# Exploring a minibinder against a TACK-group DNA-binding protein

The starting design is a 64-residue helical minibinder that lies against a DNA-binding protein from the TACK group of archaea. All structures and outcomes here are computed, and none has been tested experimentally.

Target sequence: MPGYWRREALRWLEDPEEDLSVAEDLLRLGHYAASCFHSQQAAKKAVKAALYDREVEARGHSIQELLSLLARVAGVDVGGLGDDARLLDRHYAPTRYPNLHPGVPLPAHKLYGRGDAEACLRAARNVLSFVRGLLRP

Starting binder sequence: SKYSDEQLLQRMINSEGFSDEIYELMMKAAEKKGFDIVTLFMELYDNEDMSDEDFKKALKELLK

The two are predicted to dock like this:
Amino acid sequence: MPGYWRREALRWLEDPEEDLSVAEDLLRLGHYAASCFHSQQAAKKAVKAALYDREVEARGHSIQELLSLLARVAGVDVGGLGDDARLLDRHYAPTRYPNLHPGVPLPAHKLYGRGDAEACLRAARNVLSFVRGLLRP
Amino acid sequence: SKYSDEQLLQRMINSEGFSDEIYELMMKAAEKKGFDIVTLFMELYDNEDMSDEDFKKALKELLK
């Protein structure tokens, strides 16, 4: 029977699929920054699922750091995901309430193009594909 | 698949496990402040450690 950690790993992996689906729809509707954000969320949740599968509680927001931890814990090479992780980490913005003022421009999301969103989505798919291959039976 | 911004907001909120009250507060805050609802979500929630109560508190503060 699958144990607690295995059930949690599978739960975390299901959330990334929905985040990725949301990112795809946001891209179609021209919300490129939001698409990148949800792509980043999908990849982060997937890496956390792989860590939970190895009974390691993962905290934090950096995909690069989470992958580094996964490499040590699982004894695997994650070097093929380095560029993907760096790209996705650029779209993490750990800001709480500092830019929510009436009339203040939101410049970061205004600089995103379709190509940025497509690159993020592709990077997230690479991370999810790697994690699916890494989850233990 | 075609989604309005309102439908996408609901999916974004559901995918993060937040309550329906978050959706209602988001809609009110976006209307009152003139923010796009997707943009408001992006600016307010970009930290996975944010609890439902933290999110509600931030939205209620914004509505003051």
């Amino acid at each position: 029977m699958p144990g607690y950690w295995r059930r949690e790993a599978l739960r975390w992996l299901e959330d990334p699929e929905e985040d990725l689906s949301v990112a795809e729809d946001l891209l179609r509707l021209g919300h490129y920054a939001a698409s990148c954000f949800h792509s980043q969320q999908a990849a982060k949740k997937a890496v956390k699922a792989a860590l939970y599968d190895r009974e390691v509680e993962a905290r934090g927001h950096s995909i690069q750091e989470l992958l580094s931890l996964l490499a040590r814990v699982a004894g695997v090479d994650v070097g093929g995901l380095g560029d993907d992780a760096r790209l996705l980490d650029r779209h993490y913005a750990p800001t709480r309430y500092p830019n929510l003022h009436p009339g203040v421009p939101l410049p970061a999301h205004k600089l995103y193009g379709r190509g940025d969103a497509e690159a993020c989505l592709r990077a997230a798919r690479n991370v999810l594909s790697f994690v699916r291959g890494l989850l233990r039976p | 698949s075609k989604y309005s911004d309102e439908q996408l907001l609901q999916r974004m909120i559901n995918s993060e496990g937040f309550s329906d009250e978050i959706y209602e507060l988001m809609m009110k805050a976006a209307e009152k402040k003139g923010f796009d609802i997707v943009t408001l979500f992006m600016e307010l929630y970009d930290n996975e450690d944010m609890s439902d109560e933290d999110f509600k508190k931030a939205l209620k503060e914004l509505l003051k």

In the binder's first helix, Leu8 rests on target Leu26 and Leu29, Met12 meets target His38, and Arg11 forms salt bridges with target Glu18 and Asp25. The third helix sets Val38 against target His31 and Met42 against target Ala34 and Phe37. The loop that follows reaches toward target Lys48, His61 and Tyr97.

## Ser15 to Thr

Ser15, in the binder's first helix, hydrogen-bonds to target Asp19. The threonine candidate ranks better and becomes the best design so far. Thr15 keeps that bond, packs against target Glu18 and Asp19, and makes a backbone hydrogen bond to target Lys45. Its extra methyl group probably adds packing without sacrificing the hydroxyl.

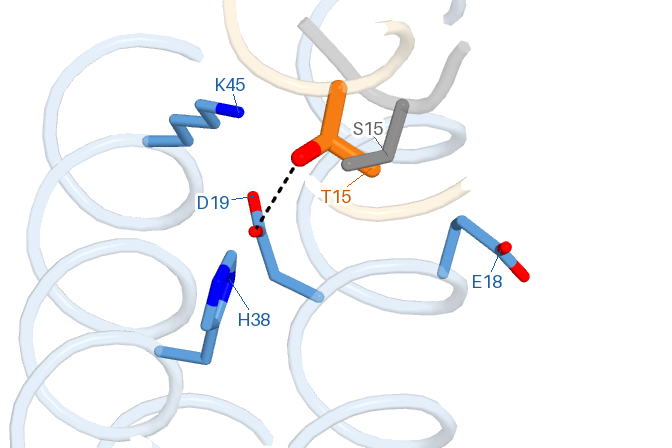
Ser15 to Thr near target Glu18, Asp19 and Lys45, with the old side chain gray, the new one orange and target residues blue. Only one of the repeated predictions is pictured each time, with dashes for its possible hydrogen bonds; the description keeps to bonds found in a majority of the models.

## Gly34 to Leu

Gly34 sits in a binder loop and only grazes target Gly103. Leucine is predicted to destabilize the complex severely, leaving no reliable binding arrangement. So light a contact explains little, though the loop may need backbone angles that glycine adopts most easily.

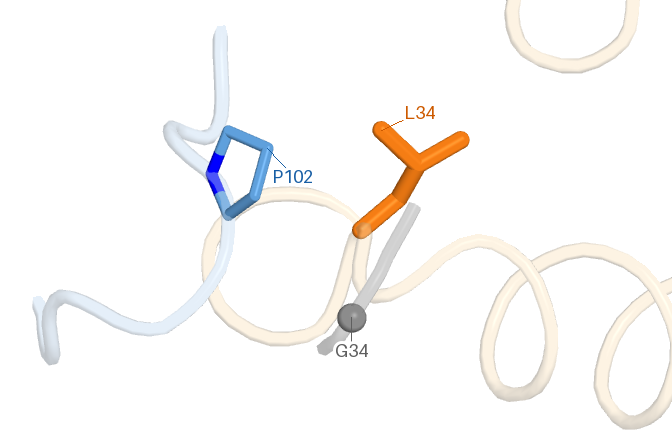
Gly34 to Leu, overlaid on the earlier pose, near target Pro102.

## Val38 to Tyr

Binder Val38, in the third helix, leans on target His31. The calculation strongly disfavors tyrosine and cannot place the binder with confidence. A large ring may not fit the space that compact valine fills.

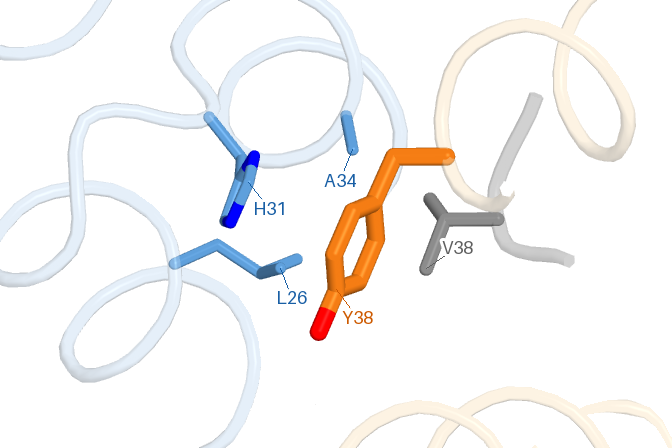
Val38 to Tyr with target Leu26, His31 and Ala34.

## Val38 to Ile, Met42 to Pro, Tyr45 to Phe and Glu48 to Arg

In the binder's third helix, Val38 touches target His31 and Met42 touches Ala34 and Phe37. In the next loop, Tyr45 meets target Phe37 and Glu48 meets His61. This candidate ranks far worse, with no dependable pose. Proline could break the helix and arginine reverses a charge, but no mutation can be singled out.

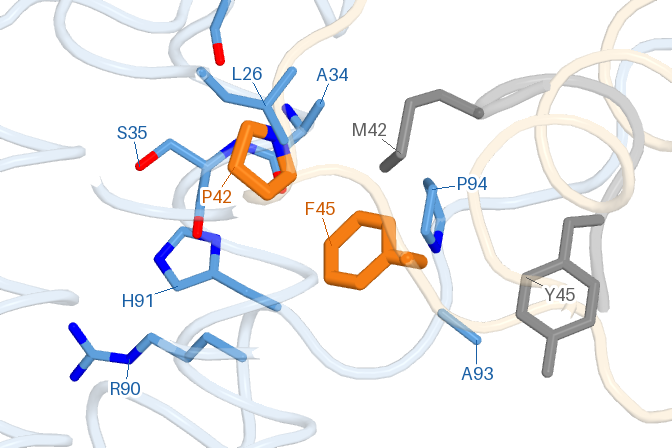
Met42 to Pro and Tyr45 to Phe, overlaid on the earlier pose, with target residues including Ala34 and Pro94.

## Met42 to Tyr

Binder Met42 covers target Ala34 and Phe37. Tyrosine is predicted to weaken binding, so methionine stays. The ring retains those partners and reaches target Ala33, while binder Thr39 gains packing on target Leu106. However, binder Asp5, Leu8 and Glu43 lose packing on target His31, Asp25 and Leu100, respectively. The rigid ring seems to fit at its neighbors' expense.

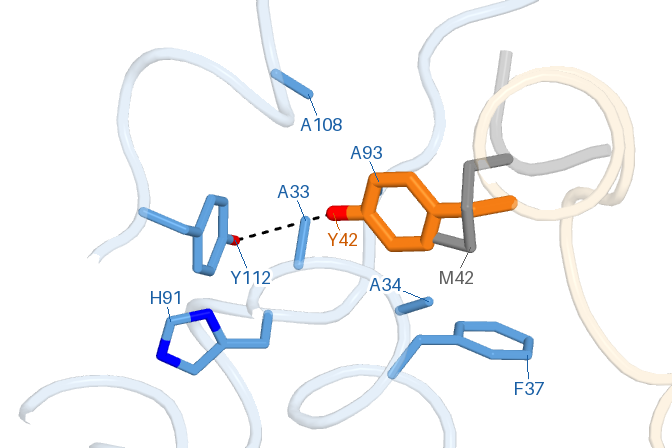
Met42 to Tyr beside target Ala33, Ala34 and Phe37.

## Tyr45 to Leu and Phe55 to Met

Binder Tyr45 lies against target Phe37, while Phe55, in the fourth helix, has no lasting target contact. The pair is predicted to be highly damaging, and no convincing complex emerges. Either mutation could contribute, through altered packing at the interface or within the binder.

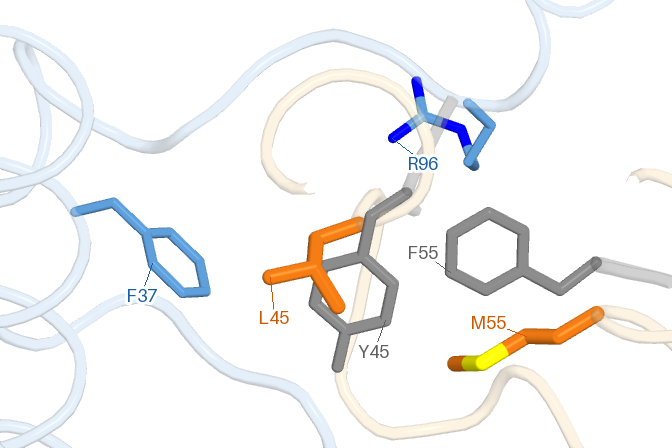
Tyr45 to Leu and Phe55 to Met, with target Phe37 and Arg96.

## Leu8 to Arg

Binder Leu8 nestles against target Asp25, Leu26 and Leu29. With arginine, the design ranks far worse and its placement becomes uncertain. Although Asp25 offers an opposite charge, the neighboring leucines probably make this patch better suited to a nonpolar side chain.

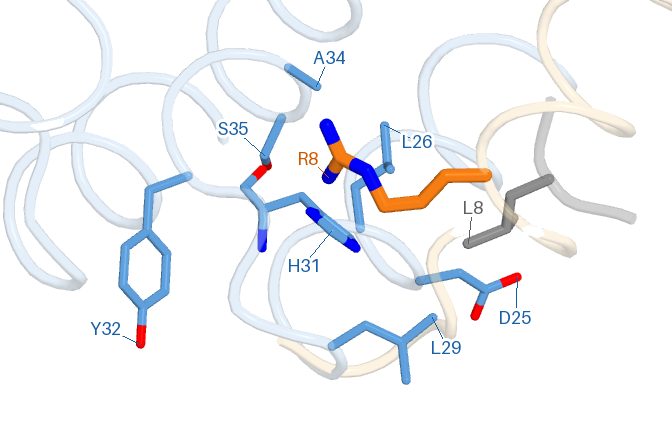
Leu8 to Arg, overlaid on the earlier pose, near target Asp25, Leu26 and Leu29.

## Asn47 to Gln

Binder loop residue Asn47 hydrogen-bonds to target Gln41 and touches Tyr92. Glutamine is predicted to be tolerated, but brings no clear gain and is not kept. The longer amide preserves both interactions and reaches target Phe37, showing that added contact need not improve a ranking.

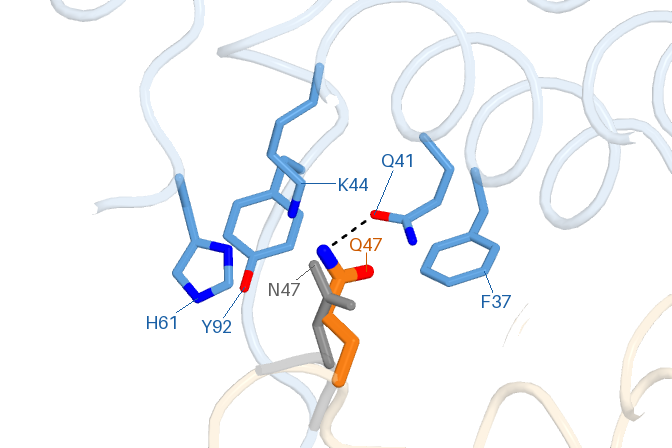
Asn47 to Gln among target Phe37, Gln41 and Tyr92.

## Leu8 to Tyr, Leu40 to Glu, Leu44 to Ala and Asn47 to Gln

Binder Leu8 contacts target Asp25, Leu26 and Leu29, and Asn47 contacts Gln41 and Tyr92. In the third helix, Leu40 and Leu44 skim target Leu100 and Tyr97, respectively. The combination is heavily disfavored by the calculation and yields no trustworthy pose. Since Gln47 alone is neutral, suspicion falls on the leucine replacements, which could disturb both the interface and the binder's core.

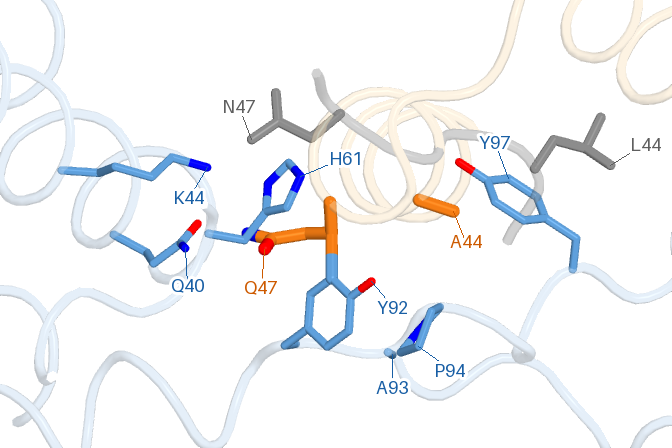
Asn47 to Gln and Leu44 to Ala, with target residues including Tyr92 and Tyr97.

## Glu48 to Leu

Binder Glu48 rests against target His61. Leucine is predicted to weaken binding sharply, and the model no longer settles on a pose. With target Lys44 and Lys48 nearby, this region likely prefers a carboxylate to a hydrocarbon.

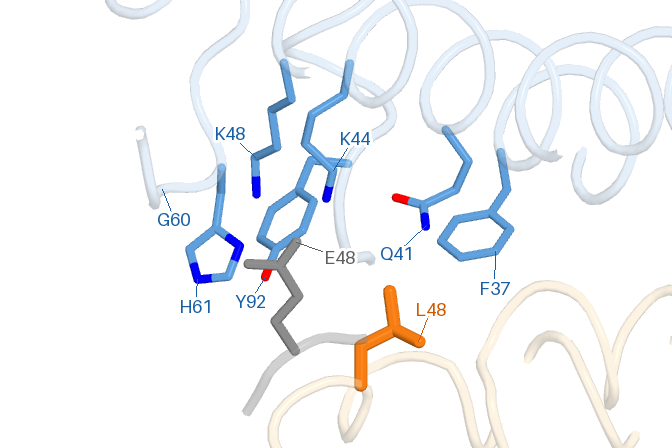
Glu48 to Leu, overlaid on the earlier pose, near target Lys44, Lys48 and His61.

## Thr15 to Lys

Binder Thr15 packs on target Glu18 and Asp19 and hydrogen-bonds to Asp19 and, through the backbone, Lys45. Lysine ranks far worse, with no reliable docking. Despite the acidic neighbors, it may be too long for a site that accepts serine and threonine, and target Lys45 could repel it.

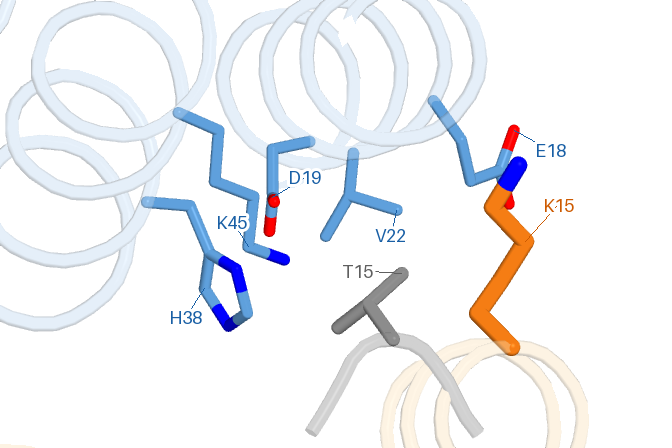
Thr15 to Lys, overlaid on the earlier pose, near target Glu18, Asp19 and Lys45.

## Glu43 to Asp and Tyr45 to Leu

Binder Glu43, in the third helix, packs against target Leu100 and Leu106, and Tyr45 against Phe37. Together the mutations are predicted to stabilize the complex, and both are carried forward. Leu45 still meets Phe37, while Asp43 only brushes target Pro98, Asn99, Leu100 and His109.

Binder Glu16 is no longer close to the like-charged target Asp19, which may help, although its hydrogen bond to target Gln41 and the one from Thr15 to Asp19 disappear. Neither mutation can claim the gain alone. Because Leu45 is acceptable here, Phe55 to Met becomes the likelier problem in the earlier pair.

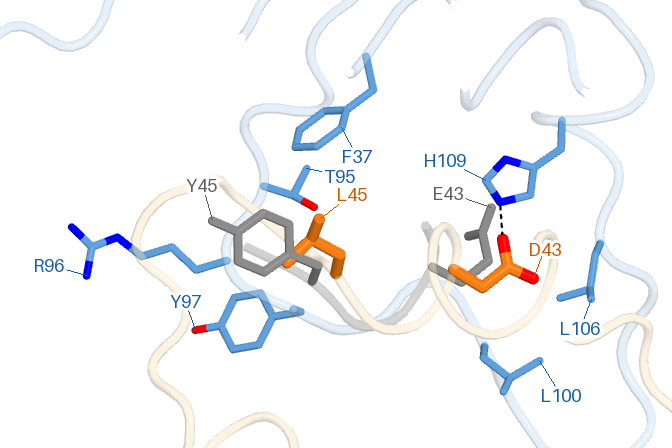
Glu43 to Asp and Tyr45 to Leu near target Phe37, Leu100 and Leu106.

## Asp43 to Ala and Asp46 to Ser

Binder Asp43 lightly contacts target Pro98, Asn99, Leu100 and His109, and loop residue Asp46 packs on Pro98. Replacing both is predicted to be very damaging and leaves the pose unresolved. Losing negative charge near target Arg96 is a plausible cause, but the two effects cannot be separated.

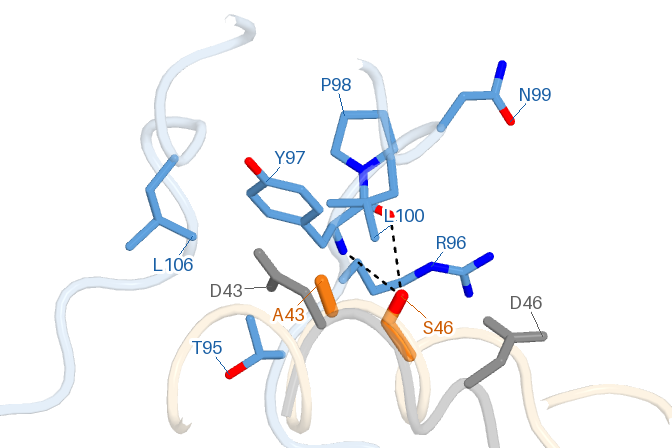
Asp43 to Ala and Asp46 to Ser beside target Arg96, Pro98 and Leu100.

## Glu16 to Gln

Glu16, in the binder's first helix, now lies against target Phe37. The calculation favors glutamine, giving a new best design so far. Gln16 only grazes target Phe37 and Gln41, but binder Glu48 gains hydrogen bonds to target Gln41 and His61, plus packing on His61. Removing a charge beside the aromatic ring may let the nearby polar groups settle more comfortably.

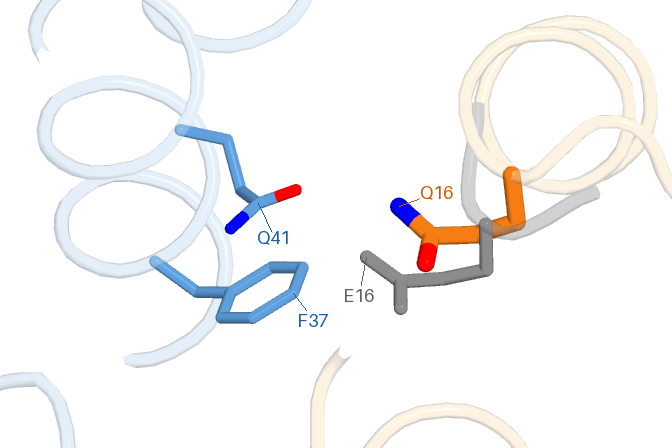
Glu16 to Gln with target Phe37 and Gln41.

## Met12 to Tyr

Binder Met12 packs against target Leu26 and His38. Tyrosine is predicted to destabilize the complex greatly, and no credible pose remains. Flexible methionine can probably follow a contour that a flat, bulky ring cannot.

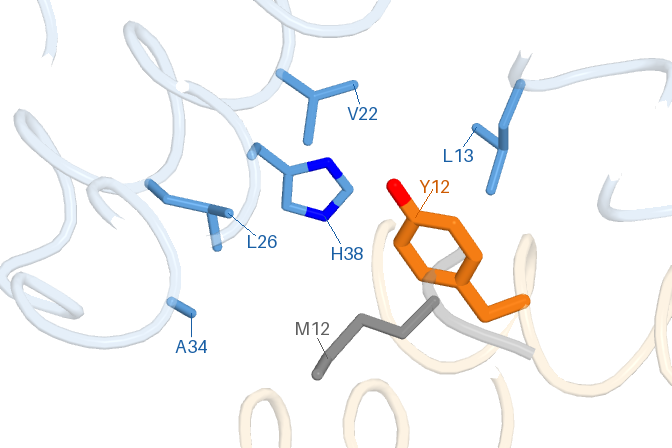
Met12 to Tyr near target Val22, Leu26 and His38.

## Lys28 to Glu

Lys28, in the binder's second helix, makes no persistent target contact. The ranking is essentially unchanged with glutamate, so lysine stays. Glu28 also remains clear of the target, which likely explains why the charge reversal matters so little.

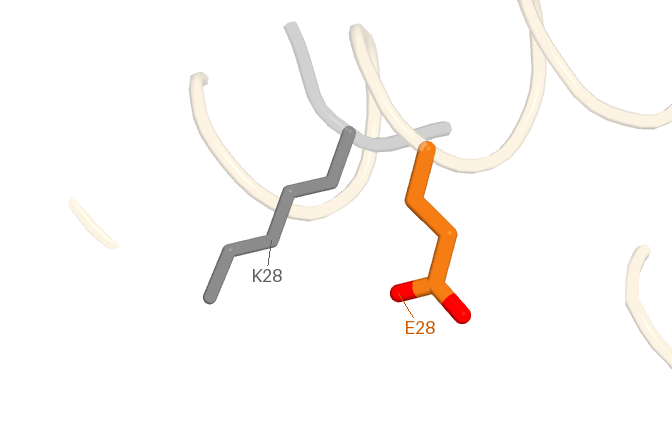
Lys28 to Glu, with no target residue close enough to draw.

## Leu62 to Ile

Leu62, in the binder's fourth helix, just reaches target Leu100. Isoleucine leaves predicted binding about the same and is not adopted at this step. The faint contact vanishes, suggesting that it contributes little.

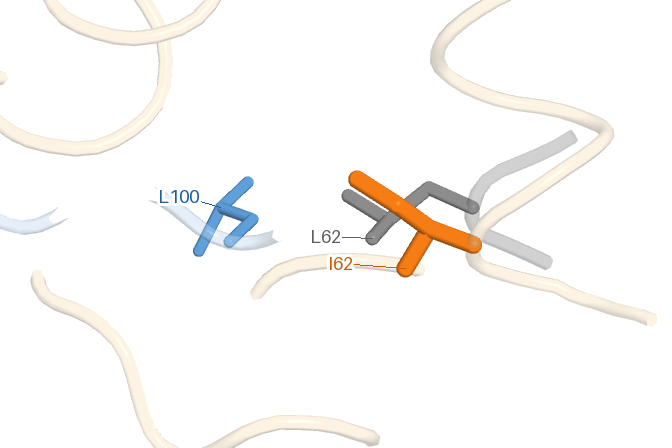
Leu62 to Ile near target Leu100.

## Ser4 to Glu, Phe35 to Tyr, Asp36 to Asn and Leu62 to Ile

Ser4, in the binder's first helix, has no regular target partner. In the loop before the third helix, Phe35 packs on target Asn99 and Asp36 grazes His31, while Leu62 skims target Leu100. The set is predicted to be advantageous, and all four mutations are kept.

Glu4 now packs on target Leu29. Tyr35 and Asn36 lightly touch target Leu100 and His31, respectively, and Ile62 makes no stable contact. The added packing could help, but only Ile62 has been tried alone, with a neutral result, so the source of the gain remains open.

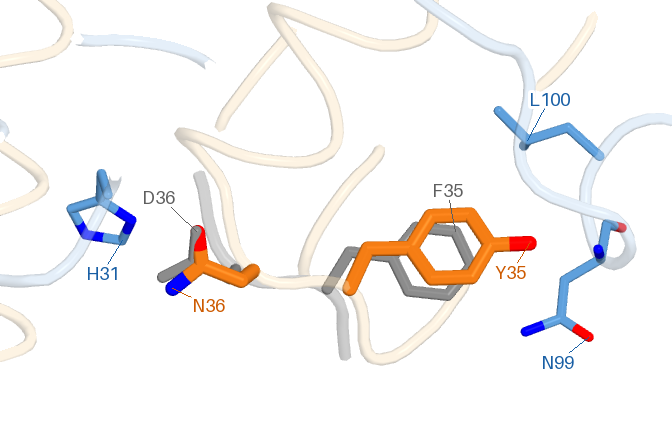
Phe35 to Tyr and Asp36 to Asn with target His31, Asn99 and Leu100.

## Met42 to Tyr in the updated design

Binder Met42 still sits on target Ala34 and Phe37. Tyrosine again ranks worse and is dropped. It keeps these contacts and adds packing and a hydrogen bond to target His38, which binder Thr15 also now touches. Meanwhile, binder Met12 loses both target Leu26 and His38. As before, the ring appears to displace useful packing elsewhere.

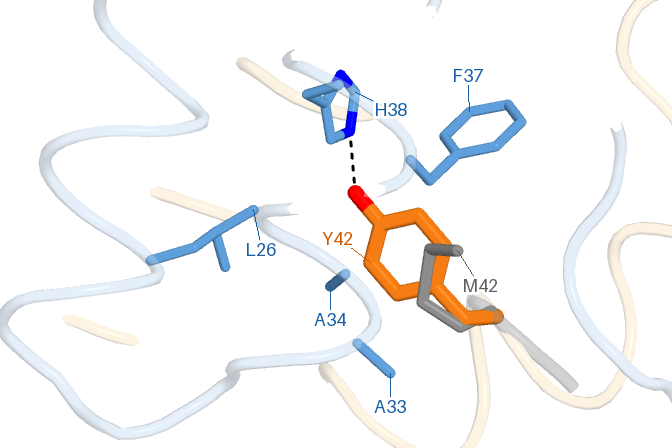
Met42 to Tyr beside target Ala34, Phe37 and His38.

## The final design

The overall best design carries Ser4 to Glu, Ser15 to Thr, Glu16 to Gln, Phe35 to Tyr, Asp36 to Asn, Glu43 to Asp, Tyr45 to Leu and Leu62 to Ile. It ranks far better than the start, and its interface is predicted with confidence.

Final binder sequence: SKYEDEQLLQRMINTQGFSDEIYELMMKAAEKKGYNIVTLFMDLLDNEDMSDEDFKKALKEILK

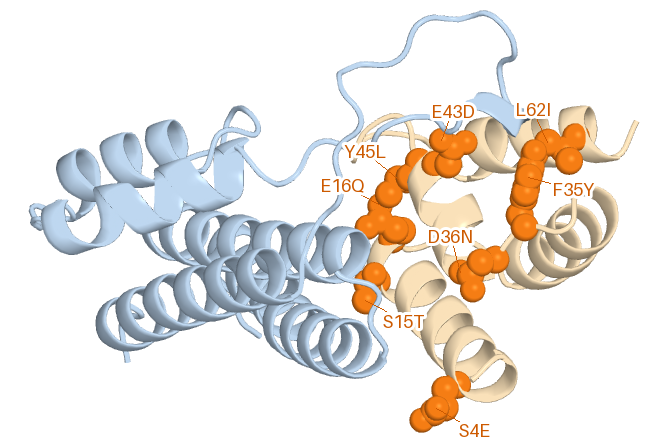
The final complex, with the target pale blue, the binder pale orange and side chains that differ from the start as orange spheres.

## What this target wants from a binder

The predictions favor moderately sized nonpolar side chains at the center. Binder Leu8 and Met12 cover target Leu26, Leu29 and His38 between them, Val38 meets His31, and Met42 and Leu45 rest on Phe37. A small hydroxyl-bearing residue suits binder position 15, with threonine preferred, and neutral glutamine outranks glutamate at 16.

Around this center, the models favor complementary polar groups. Binder Arg11 pairs with target Glu18 and Asp25, Asp46 with Arg96, and Glu48 with Lys44. Binder Glu48 also hydrogen-bonds to target Gln41 and His61, Asp49 to His61, and Asp5 to His31. Of these binder residues, only Glu48 is tested in isolation.

The calculations argue against tyrosine at binder positions 12, 38 and 42, long positive side chains at 8 and 15, leucine at 34 or 48, and removing the acids at 43 and 46 together. They favor preserving the existing fit over adding a bulky contact that costs its neighbors theirs.